The target is a DUF2203 domain-containing protein from Planctomycetota, possibly a single domain of it: MGSEKDASDSQSAEKQFTVDSANKTLPLVRAIVRDIVELYRDVSERKSRLEGLRKRRGKSSQSQDDPYREEVEQIQQDLDKDVAKLQGFVDELNDIGIELKDPAVGLVDFPTQMDGKTAFLCWQLGETEVQFWHTVEAGYANKEPLTTRPTDHAV

The starting binder is a nanobody: QVQLVESGGGLVQAGDSLRLSCAASGLPSSFNVMGWFRQAPGREREFVASIFLDFGPSYGTDSVKGRFAISRDNAKNTMYLQMNSLKPEDTAVYYCAARSFWTRRNKYDYWGQGTQVTVSS

The two are predicted to dock like this:
Amino acid sequence: MGSEKDASDSQSAEKQFTVDSANKTLPLVRAIVRDIVELYRDVSERKSRLEGLRKRRGKSSQSQDDPYREEVEQIQQDLDKDVAKLQGFVDELNDIGIELKDPAVGLVDFPTQMDGKTAFLCWQLGETEVQFWHTVEAGYANKEPLTTRPTDHAV
Amino acid sequence: QVQLVESGGGLVQAGDSLRLSCAASGLPSSFNVMGWFRQAPGREREFVASIFLDFGPSYGTDSVKGRFAISRDNAKNTMYLQMNSLKPEDTAVYYCAARSFWTRRNKYDYWGQGTQVTVSS
Repeated sequence: MGSEKDASDSQSAEKQFTVDSANKTLPLVRAIVRDIVELYRDVSERKSRLEGLRKRRGKSSQSQDDPYREEVEQIQQDLDKDVAKLQGFVDELNDIGIELKDPAVGLVDFPTQMDGKTAFLCWQLGETEVQFWHTVEAGYANKEPLTTRPTDHAV
Repeated sequence: QVQLVESGGGLVQAGDSLRLSCAASGLPSSFNVMGWFRQAPGREREFVASIFLDFGPSYGTDSVKGRFAISRDNAKNTMYLQMNSLKPEDTAVYYCAARSFWTRRNKYDYWGQGTQVTVSS
């Protein structure tokens, strides 16, 4: 799959979704987002614990004489491996054309067009299907139910 | 106002080393990946290396692996590119850039003005 080495080419056109095409992706998207949410929580907890260890030990966590130096280094290496795994999950979403908005709760946006303008269909882990949308300006906080838009056209 | 300012470029000979710096100011915390790109005259801009600021892992393109290393100094809000064993084909303008980890890898929203690196044979 693509890597950051491709970023200099600026070659991707953003995919546009309809409600139906977004919902057809949900079985895959849900699996990926669940993995992201679980791994993000775990990585965040381990980072917090590691920062706490370093803080209580003061300067000793940086010293060659610190008896726990190897343990701290191993925890950091394990975190680095899991961050690489997390990047892989995010890459899977982005390859589908979906934007992750909140890794803690599993909120994603599907780029779409509403009345010829850029908008987003939004979905959060735990929801059965795509039911909301928002404009770029309004954001997720001011999302609207799809049932309040009588015309929902792909452009 | 977001600013990314590169420094450390110059003229060197093949085999020499240089260290580039990128000082960031005003960068929102959600922009937690910083990267280096380069562009030679008449060629497309290409990715060199990036680093995930929150947790630390870094990545580099194959053509510079073993020769270039990316790092950061969180206290100074500065990213570095250590370039060793420079070759004439490394000659380019080097750009610092920033993106969110959670967005597409090729979607860098903030860019510096660039610093020239010239490697003579």

The site is largely helical. The binder's CDR2 loop lies against target Val43, Lys47, Asp80 and Val83, while CDR3 covers a hydrophobic patch of Tyr40, Leu86, Val90, Leu100 and Pro103, bordered by polar Gln87, Asp91 and Asn94. Residues are numbered sequentially along each chain, without antibody numbering conventions.

All structures and binding outcomes here are computed predictions, not measurements. Each variant is made from, and compared with, the best design so far, called the working design.

## Variant 1: positions 50, 54 and 105

The binder's serine 50 changes to leucine, aspartate 54 to glycine and arginine 105 to methionine. Ser50 has no steady contact, the Asp54 backbone hydrogen-bonds to target Lys47, and Arg105 touches target Gln87 and forms a salt bridge with Asp91.

With these substitutions in place, predicted binding falls sharply, and the model cannot place the binder reliably. Methionine cannot form the salt bridge, though the other changes may also contribute.

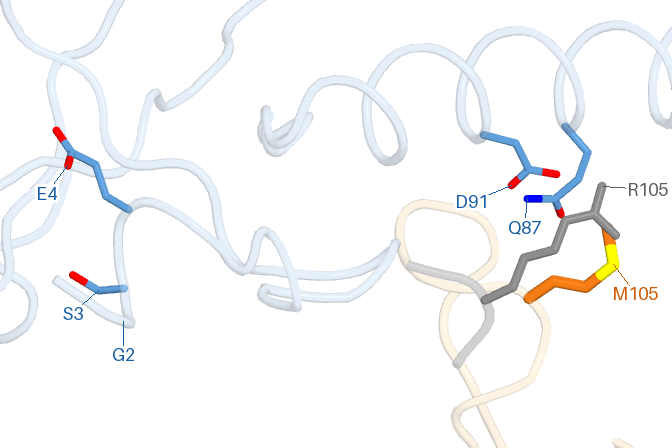
Arginine 105 to methionine near target Gln87 and Asp91, with the old side chain gray, the new one orange and target residues blue. Throughout, dashed lines are the polar contacts of just the one model drawn; a bond that most other predictions lack is treated as absent in the text.

## Variant 2: positions 50, 57 and 101

Serine 50 changes to arginine, proline 57 to phenylalanine and phenylalanine 101 to aspartate. Ser50 has no lasting partner, Pro57 rests on target Asp80 and Val83, and Phe101 on target Val83, Leu86 and Gln87.

The predicted hold is much looser, and no dependable pose emerges. Putting a charge against hydrophobic surface at 101 is a plausible cost, but it is not tested alone.

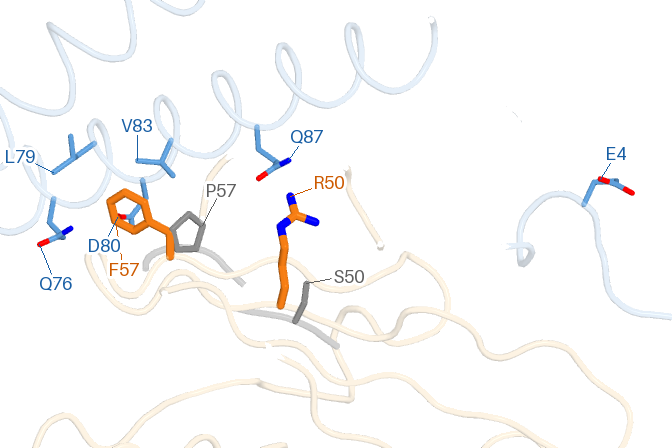
Proline 57 to phenylalanine and serine 50 to arginine, with target Asp80, Val83 and Gln87.

## Variant 3: position 105

Arginine 105, the partner of target Gln87 and Asp91, changes to phenylalanine.

The variant is predicted to underperform the working design, and its placement is uncertain. A phenyl ring offers a carboxylate neither opposite charge nor a hydrogen bond, so Asp91 probably favors a polar neighbor.

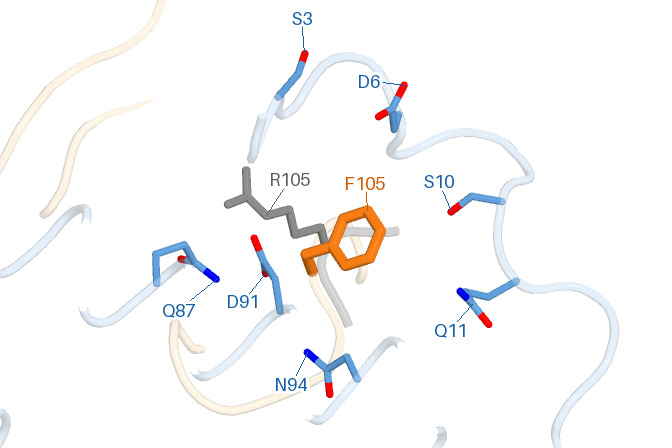
Arginine 105 to phenylalanine, with target Gln87, Asp91 and Asn94.

## Variant 4: position 108

Tyrosine 108 in CDR3, which only grazes target Glu4, changes to arginine.

The substitution greatly hurts predicted binding and leaves the pose unresolved. So faint a contact does not explain the loss; the tyrosine may instead support the loop's shape.

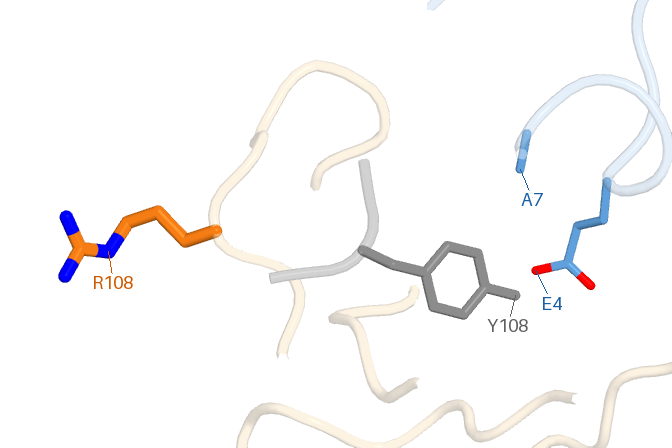
Tyrosine 108 to arginine, laid onto the earlier pose, with target Glu4 and Ala7.

## Variant 5: position 57

Proline 57, lying against target Asp80 and Val83, changes to phenylalanine, this time alone.

With this substitution, predicted binding rises, and the variant becomes the working design. The ring keeps both contacts and reaches target Ala84, while binder Phe101 leaves Val83. Broader coverage of the helix may explain the gain, which also suggests that variant 2 suffers from its other substitutions.

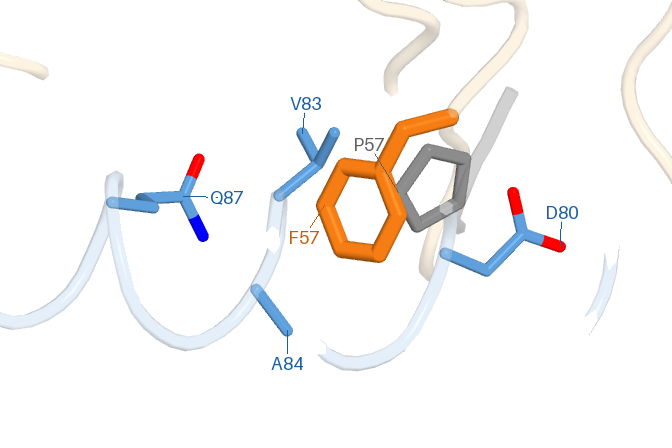
Proline 57 to phenylalanine, with target Asp80, Val83 and Ala84.

## Variant 6: positions 57, 59 and 101

Phenylalanine 57 changes to leucine, tyrosine 59 to arginine and phenylalanine 101 to isoleucine. Phe57 covers target Asp80, Val83 and Ala84, Tyr59 brushes target Gln87, and Phe101 meets target Leu86 and Gln87.

The modeled hold is far looser, with no trustworthy pose. Losing the aromatic rings may weaken packing, but their contributions cannot be separated.

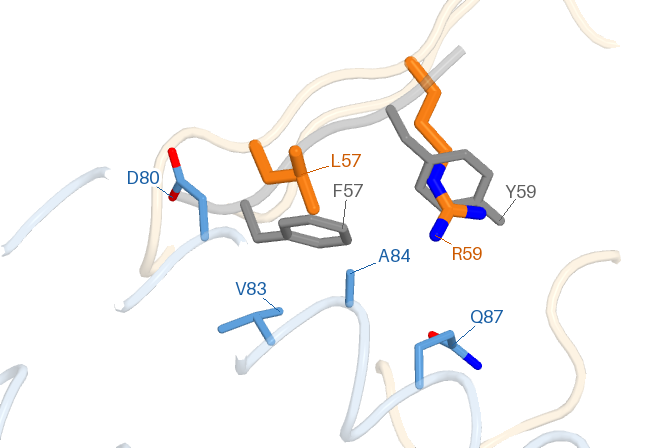
Phenylalanine 57 to leucine and tyrosine 59 to arginine, with target Asp80, Val83, Ala84 and Gln87.

## Variant 7: position 107

Lysine 107 in CDR3, which has no persistent target contact, changes to arginine.

The variant outperforms the working design in the prediction and replaces it. Arg107 forms salt bridges with target Glu14 and Glu99. Since the charge is unchanged, the benefit likely comes from the reach and broad hydrogen-bonding edge of the guanidinium group.

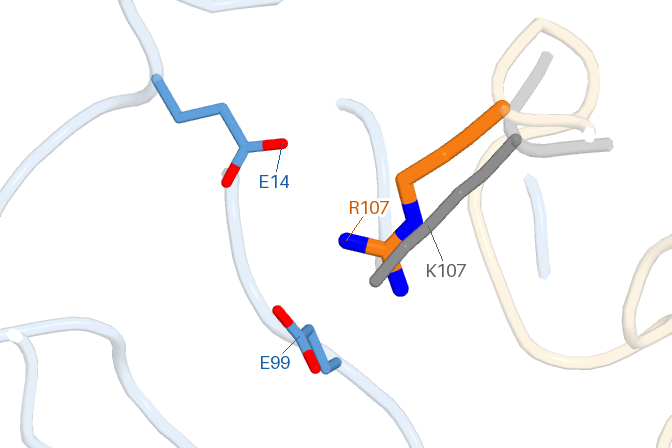
Lysine 107 to arginine, with target Glu14 and Glu99.

## Variant 8: positions 57, 102 and 105

Phenylalanine 57 changes to serine, tryptophan 102 to methionine and arginine 105 to serine. Phe57 now rests on target Val83 and Ala84. Trp102 fills the hydrophobic patch, its backbone bonded to target Asn94. Arg105 pairs with target Asp91 and touches Ser3, Glu4 and Gln87.

Together the substitutions help predicted binding, and all are carried forward. The pose shifts. Ser57 hydrogen-bonds to target Asp80, and Ser105 to Asp91. Met102 keeps the Asn94 bond and lies along target Leu100, Lys101 and Pro103, while binder Phe101 takes over much of the patch.

Binder Tyr59 gains a bond to the target Asp80 backbone, whereas binder Asp54 and Arg107 lose their partners. Smaller side chains may let the loops seat differently, but no single substitution can claim the gain.

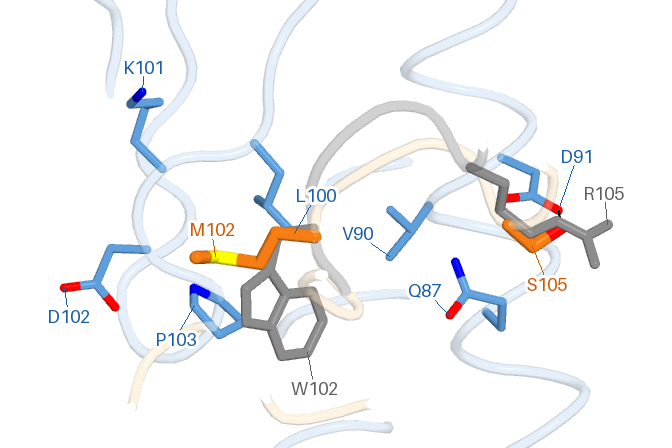
Tryptophan 102 to methionine and arginine 105 to serine, with target Asp91, Leu100, Lys101 and Pro103.

## Variant 9: position 57

Serine 57, which hydrogen-bonds to target Asp80 and touches Val83, changes to isoleucine.

With isoleucine in place, predicted binding falls steeply. The new side chain adds contact with target Leu79 but cannot make the hydrogen bond, and binder Tyr59 loses target Ala84. Phenylalanine is favorable in the earlier pose, so the preference for a small hydroxyl probably belongs to the shifted one.

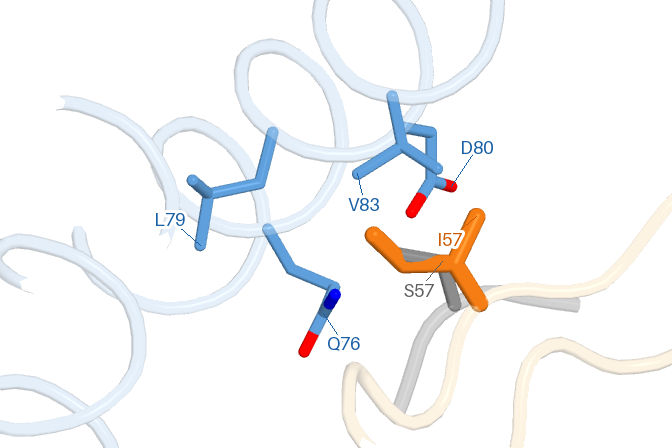
Serine 57 to isoleucine, with target Leu79, Asp80 and Val83.

## Variant 10: positions 52, 101 and 107

Phenylalanine 52 changes to lysine, phenylalanine 101 to isoleucine and arginine 107 to glutamine. Phe52 lies on target Val83 and Gln87. Phe101 covers target Tyr40, Leu86, Val90 and Pro103, its backbone bonded to Gln87. Arg107 has no steady partner.

The predicted hold is much looser. Lys52 keeps the same neighbors and Gln107 finds none, but Ile101 only skims target Gln87 and Val90. The pose shifts, and binder Tyr59 loses target Asp80 and Ala84. The vacated patch is a likely cause, though not an isolated one.

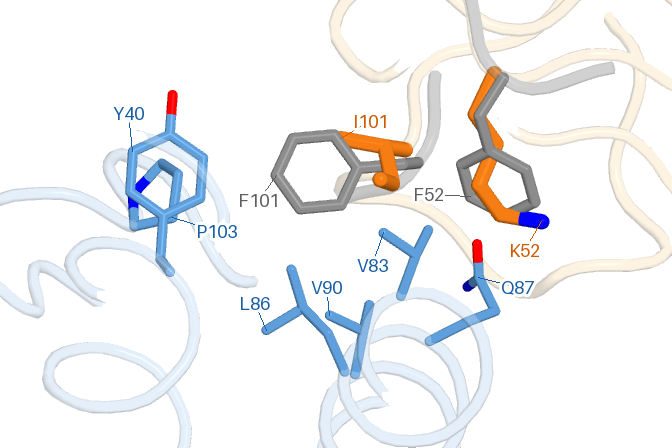
Phenylalanine 101 to isoleucine and phenylalanine 52 to lysine, with target Tyr40, Val83, Leu86 and Val90.

## Variant 11: position 59

Tyrosine 59 changes to phenylalanine. The tyrosine hydrogen-bonds to the target Asp80 backbone and rests against Asp80 and Ala84.

The variant is predicted to perform about like the working design, which is retained. Phe59 loses the bond, keeps the packing and adds target Val83. The hydroxyl thus appears dispensable.

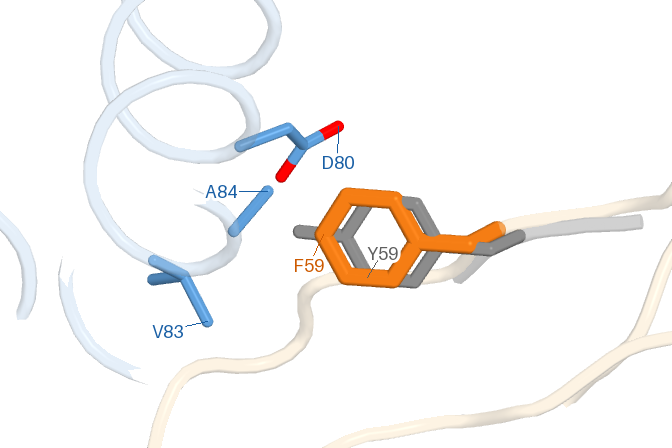
Tyrosine 59 to phenylalanine, with target Asp80, Val83 and Ala84.

## Variant 12: positions 52, 59 and 103

Phenylalanine 52 changes to tyrosine, tyrosine 59 to alanine and threonine 103 to valine. Phe52 meets target Val83 and Gln87, Tyr59 meets target Asp80 and Ala84, and the Thr103 backbone bonds to target Gln87.

The combination is roughly neutral for predicted binding and is not kept. Ala59 loses contact, but Tyr52 adds a hydrogen bond to target Gln87, and the binder's Gly56 backbone gains one to target Gln76. Val103 preserves its backbone bond. Gains may offset losses, or position 59 may simply matter little.

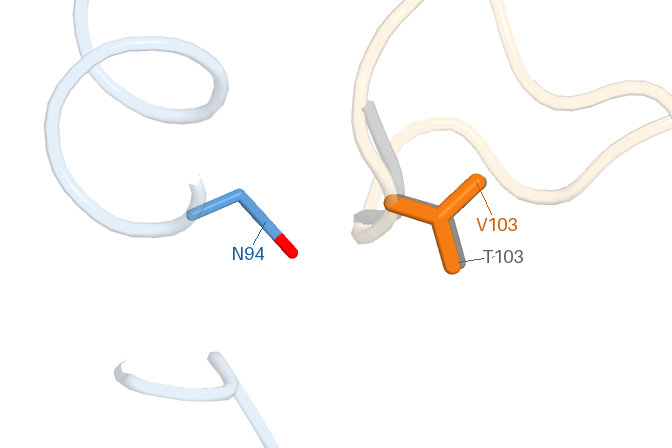
Threonine 103 to valine, with target Asn94.

## Variant 13: positions 104, 105 and 107

Arginine 104 changes to glycine, serine 105 to arginine and arginine 107 to lysine. Arg104 forms salt bridges with target Asp91 and Asp95 and touches Asn94. Ser105 hydrogen-bonds to target Asp91, and Arg107 is unengaged.

With these substitutions, predicted binding falls. Gly104 makes only glancing contact and Lys107 nothing steady, while Arg105 pairs with target Asp91 and bonds to the Gly2 backbone. In the shifted pose, binder Phe55 loses target Tyr40 and binder Thr103 its bond to target Gln87. The new salt bridge apparently cannot offset the combined losses.

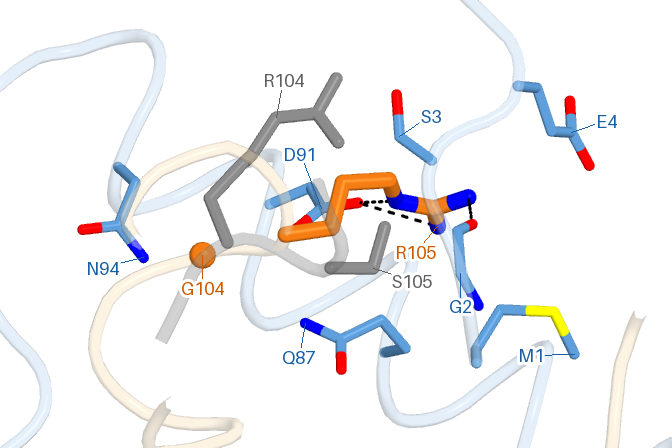
Serine 105 to arginine and arginine 104 to glycine, with target Gly2, Asp91 and Asn94.

## Variant 14: positions 52, 57 and 102

Phenylalanine 52 changes to histidine, serine 57 to isoleucine and methionine 102 to tryptophan. Phe52 touches target Val83 and Gln87, Ser57 bonds to target Asp80, and Met102 spans target Leu100, Lys101 and Pro103, its backbone bonded to Asn94.

The computed hold is far looser. The pose shifts, His52 disengages, and both Ile57 and binder Tyr59 lack their Asp80 bonds. Trp102 reclaims the patch, while binder Phe101 leaves target Tyr40 for Val83. The two rings may compete, but isoleucine 57 alone already causes a large predicted loss.

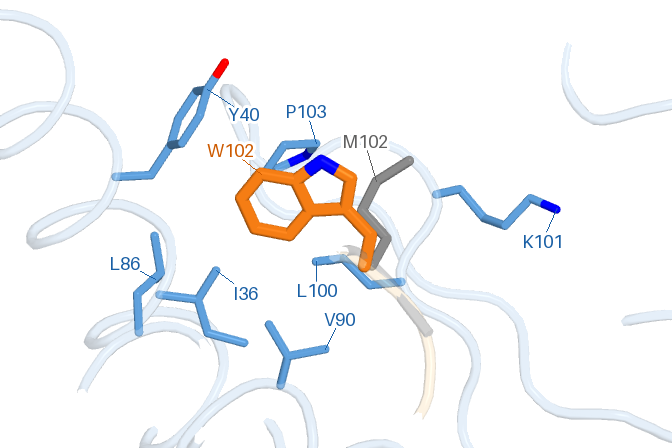
Methionine 102 to tryptophan, with target Tyr40, Leu86, Val90, Leu100 and Pro103.

## Variant 15: position 99

Arginine 99 in CDR3, hydrogen-bonded to target Gln87, changes to tyrosine.

The variant is predicted to underperform the working design. The binder adopts a different pose, with Tyr99 bonded to the target Lys101 backbone. The arginine's link to Gln87 may help set the binder's orientation.

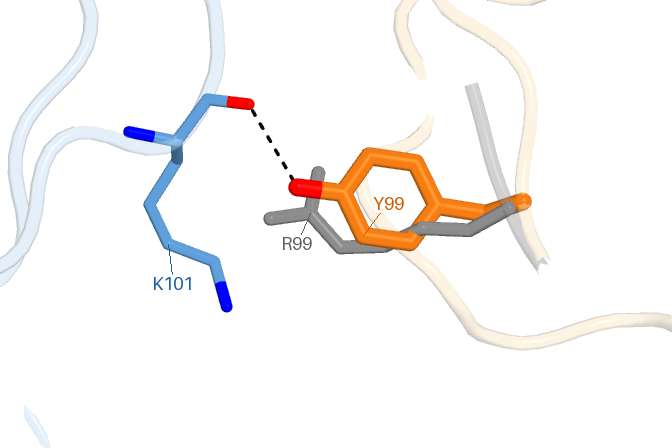
Arginine 99 to tyrosine near target Lys101, with the old binder laid onto the new pose.

## What the target favors

Variant 8 is the best design overall, with a confidently modeled interface and far better predicted binding than the start. It carries Ser57, Met102, Ser105 and Arg107: QVQLVESGGGLVQAGDSLRLSCAASGLPSSFNVMGWFRQAPGREREFVASIFLDFGSSYGTDSVKGRFAISRDNAKNTMYLQMNSLKPEDTAVYYCAARSFMTRSNRYDYWGQGTQVTVSS

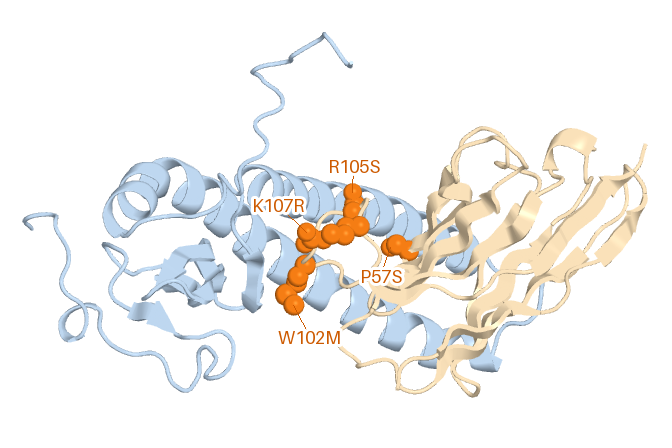
The final complex, with the target pale blue, the binder pale orange and side chains that differ from the start as orange spheres.

In this pose, the predictions favor hydrophobic cover edged with polar contacts. Binder Phe101 occupies the patch around target Tyr40, Leu86 and Val90, with flexible Met102 beside it and aromatic residues at binder positions 52 and 55 against target Val83.

At the edges, they favor a small hydroxyl at binder position 57 for target Asp80, arginine at 99 for Gln87, arginine at 104 for Asp91 and Asp95, and a hydrogen-bond donor at 105 for Asp91. Binder position 59 appears tolerant, and Arg107 has no steady contact in the final pose.

The clearest things to avoid are isoleucine at 57, tyrosine at 99 and, judging from the starting design, phenylalanine at 105 and arginine at 108. Removing the ring at 101 or the charge at 104 also looks unfavorable, although that evidence comes only from combined substitutions.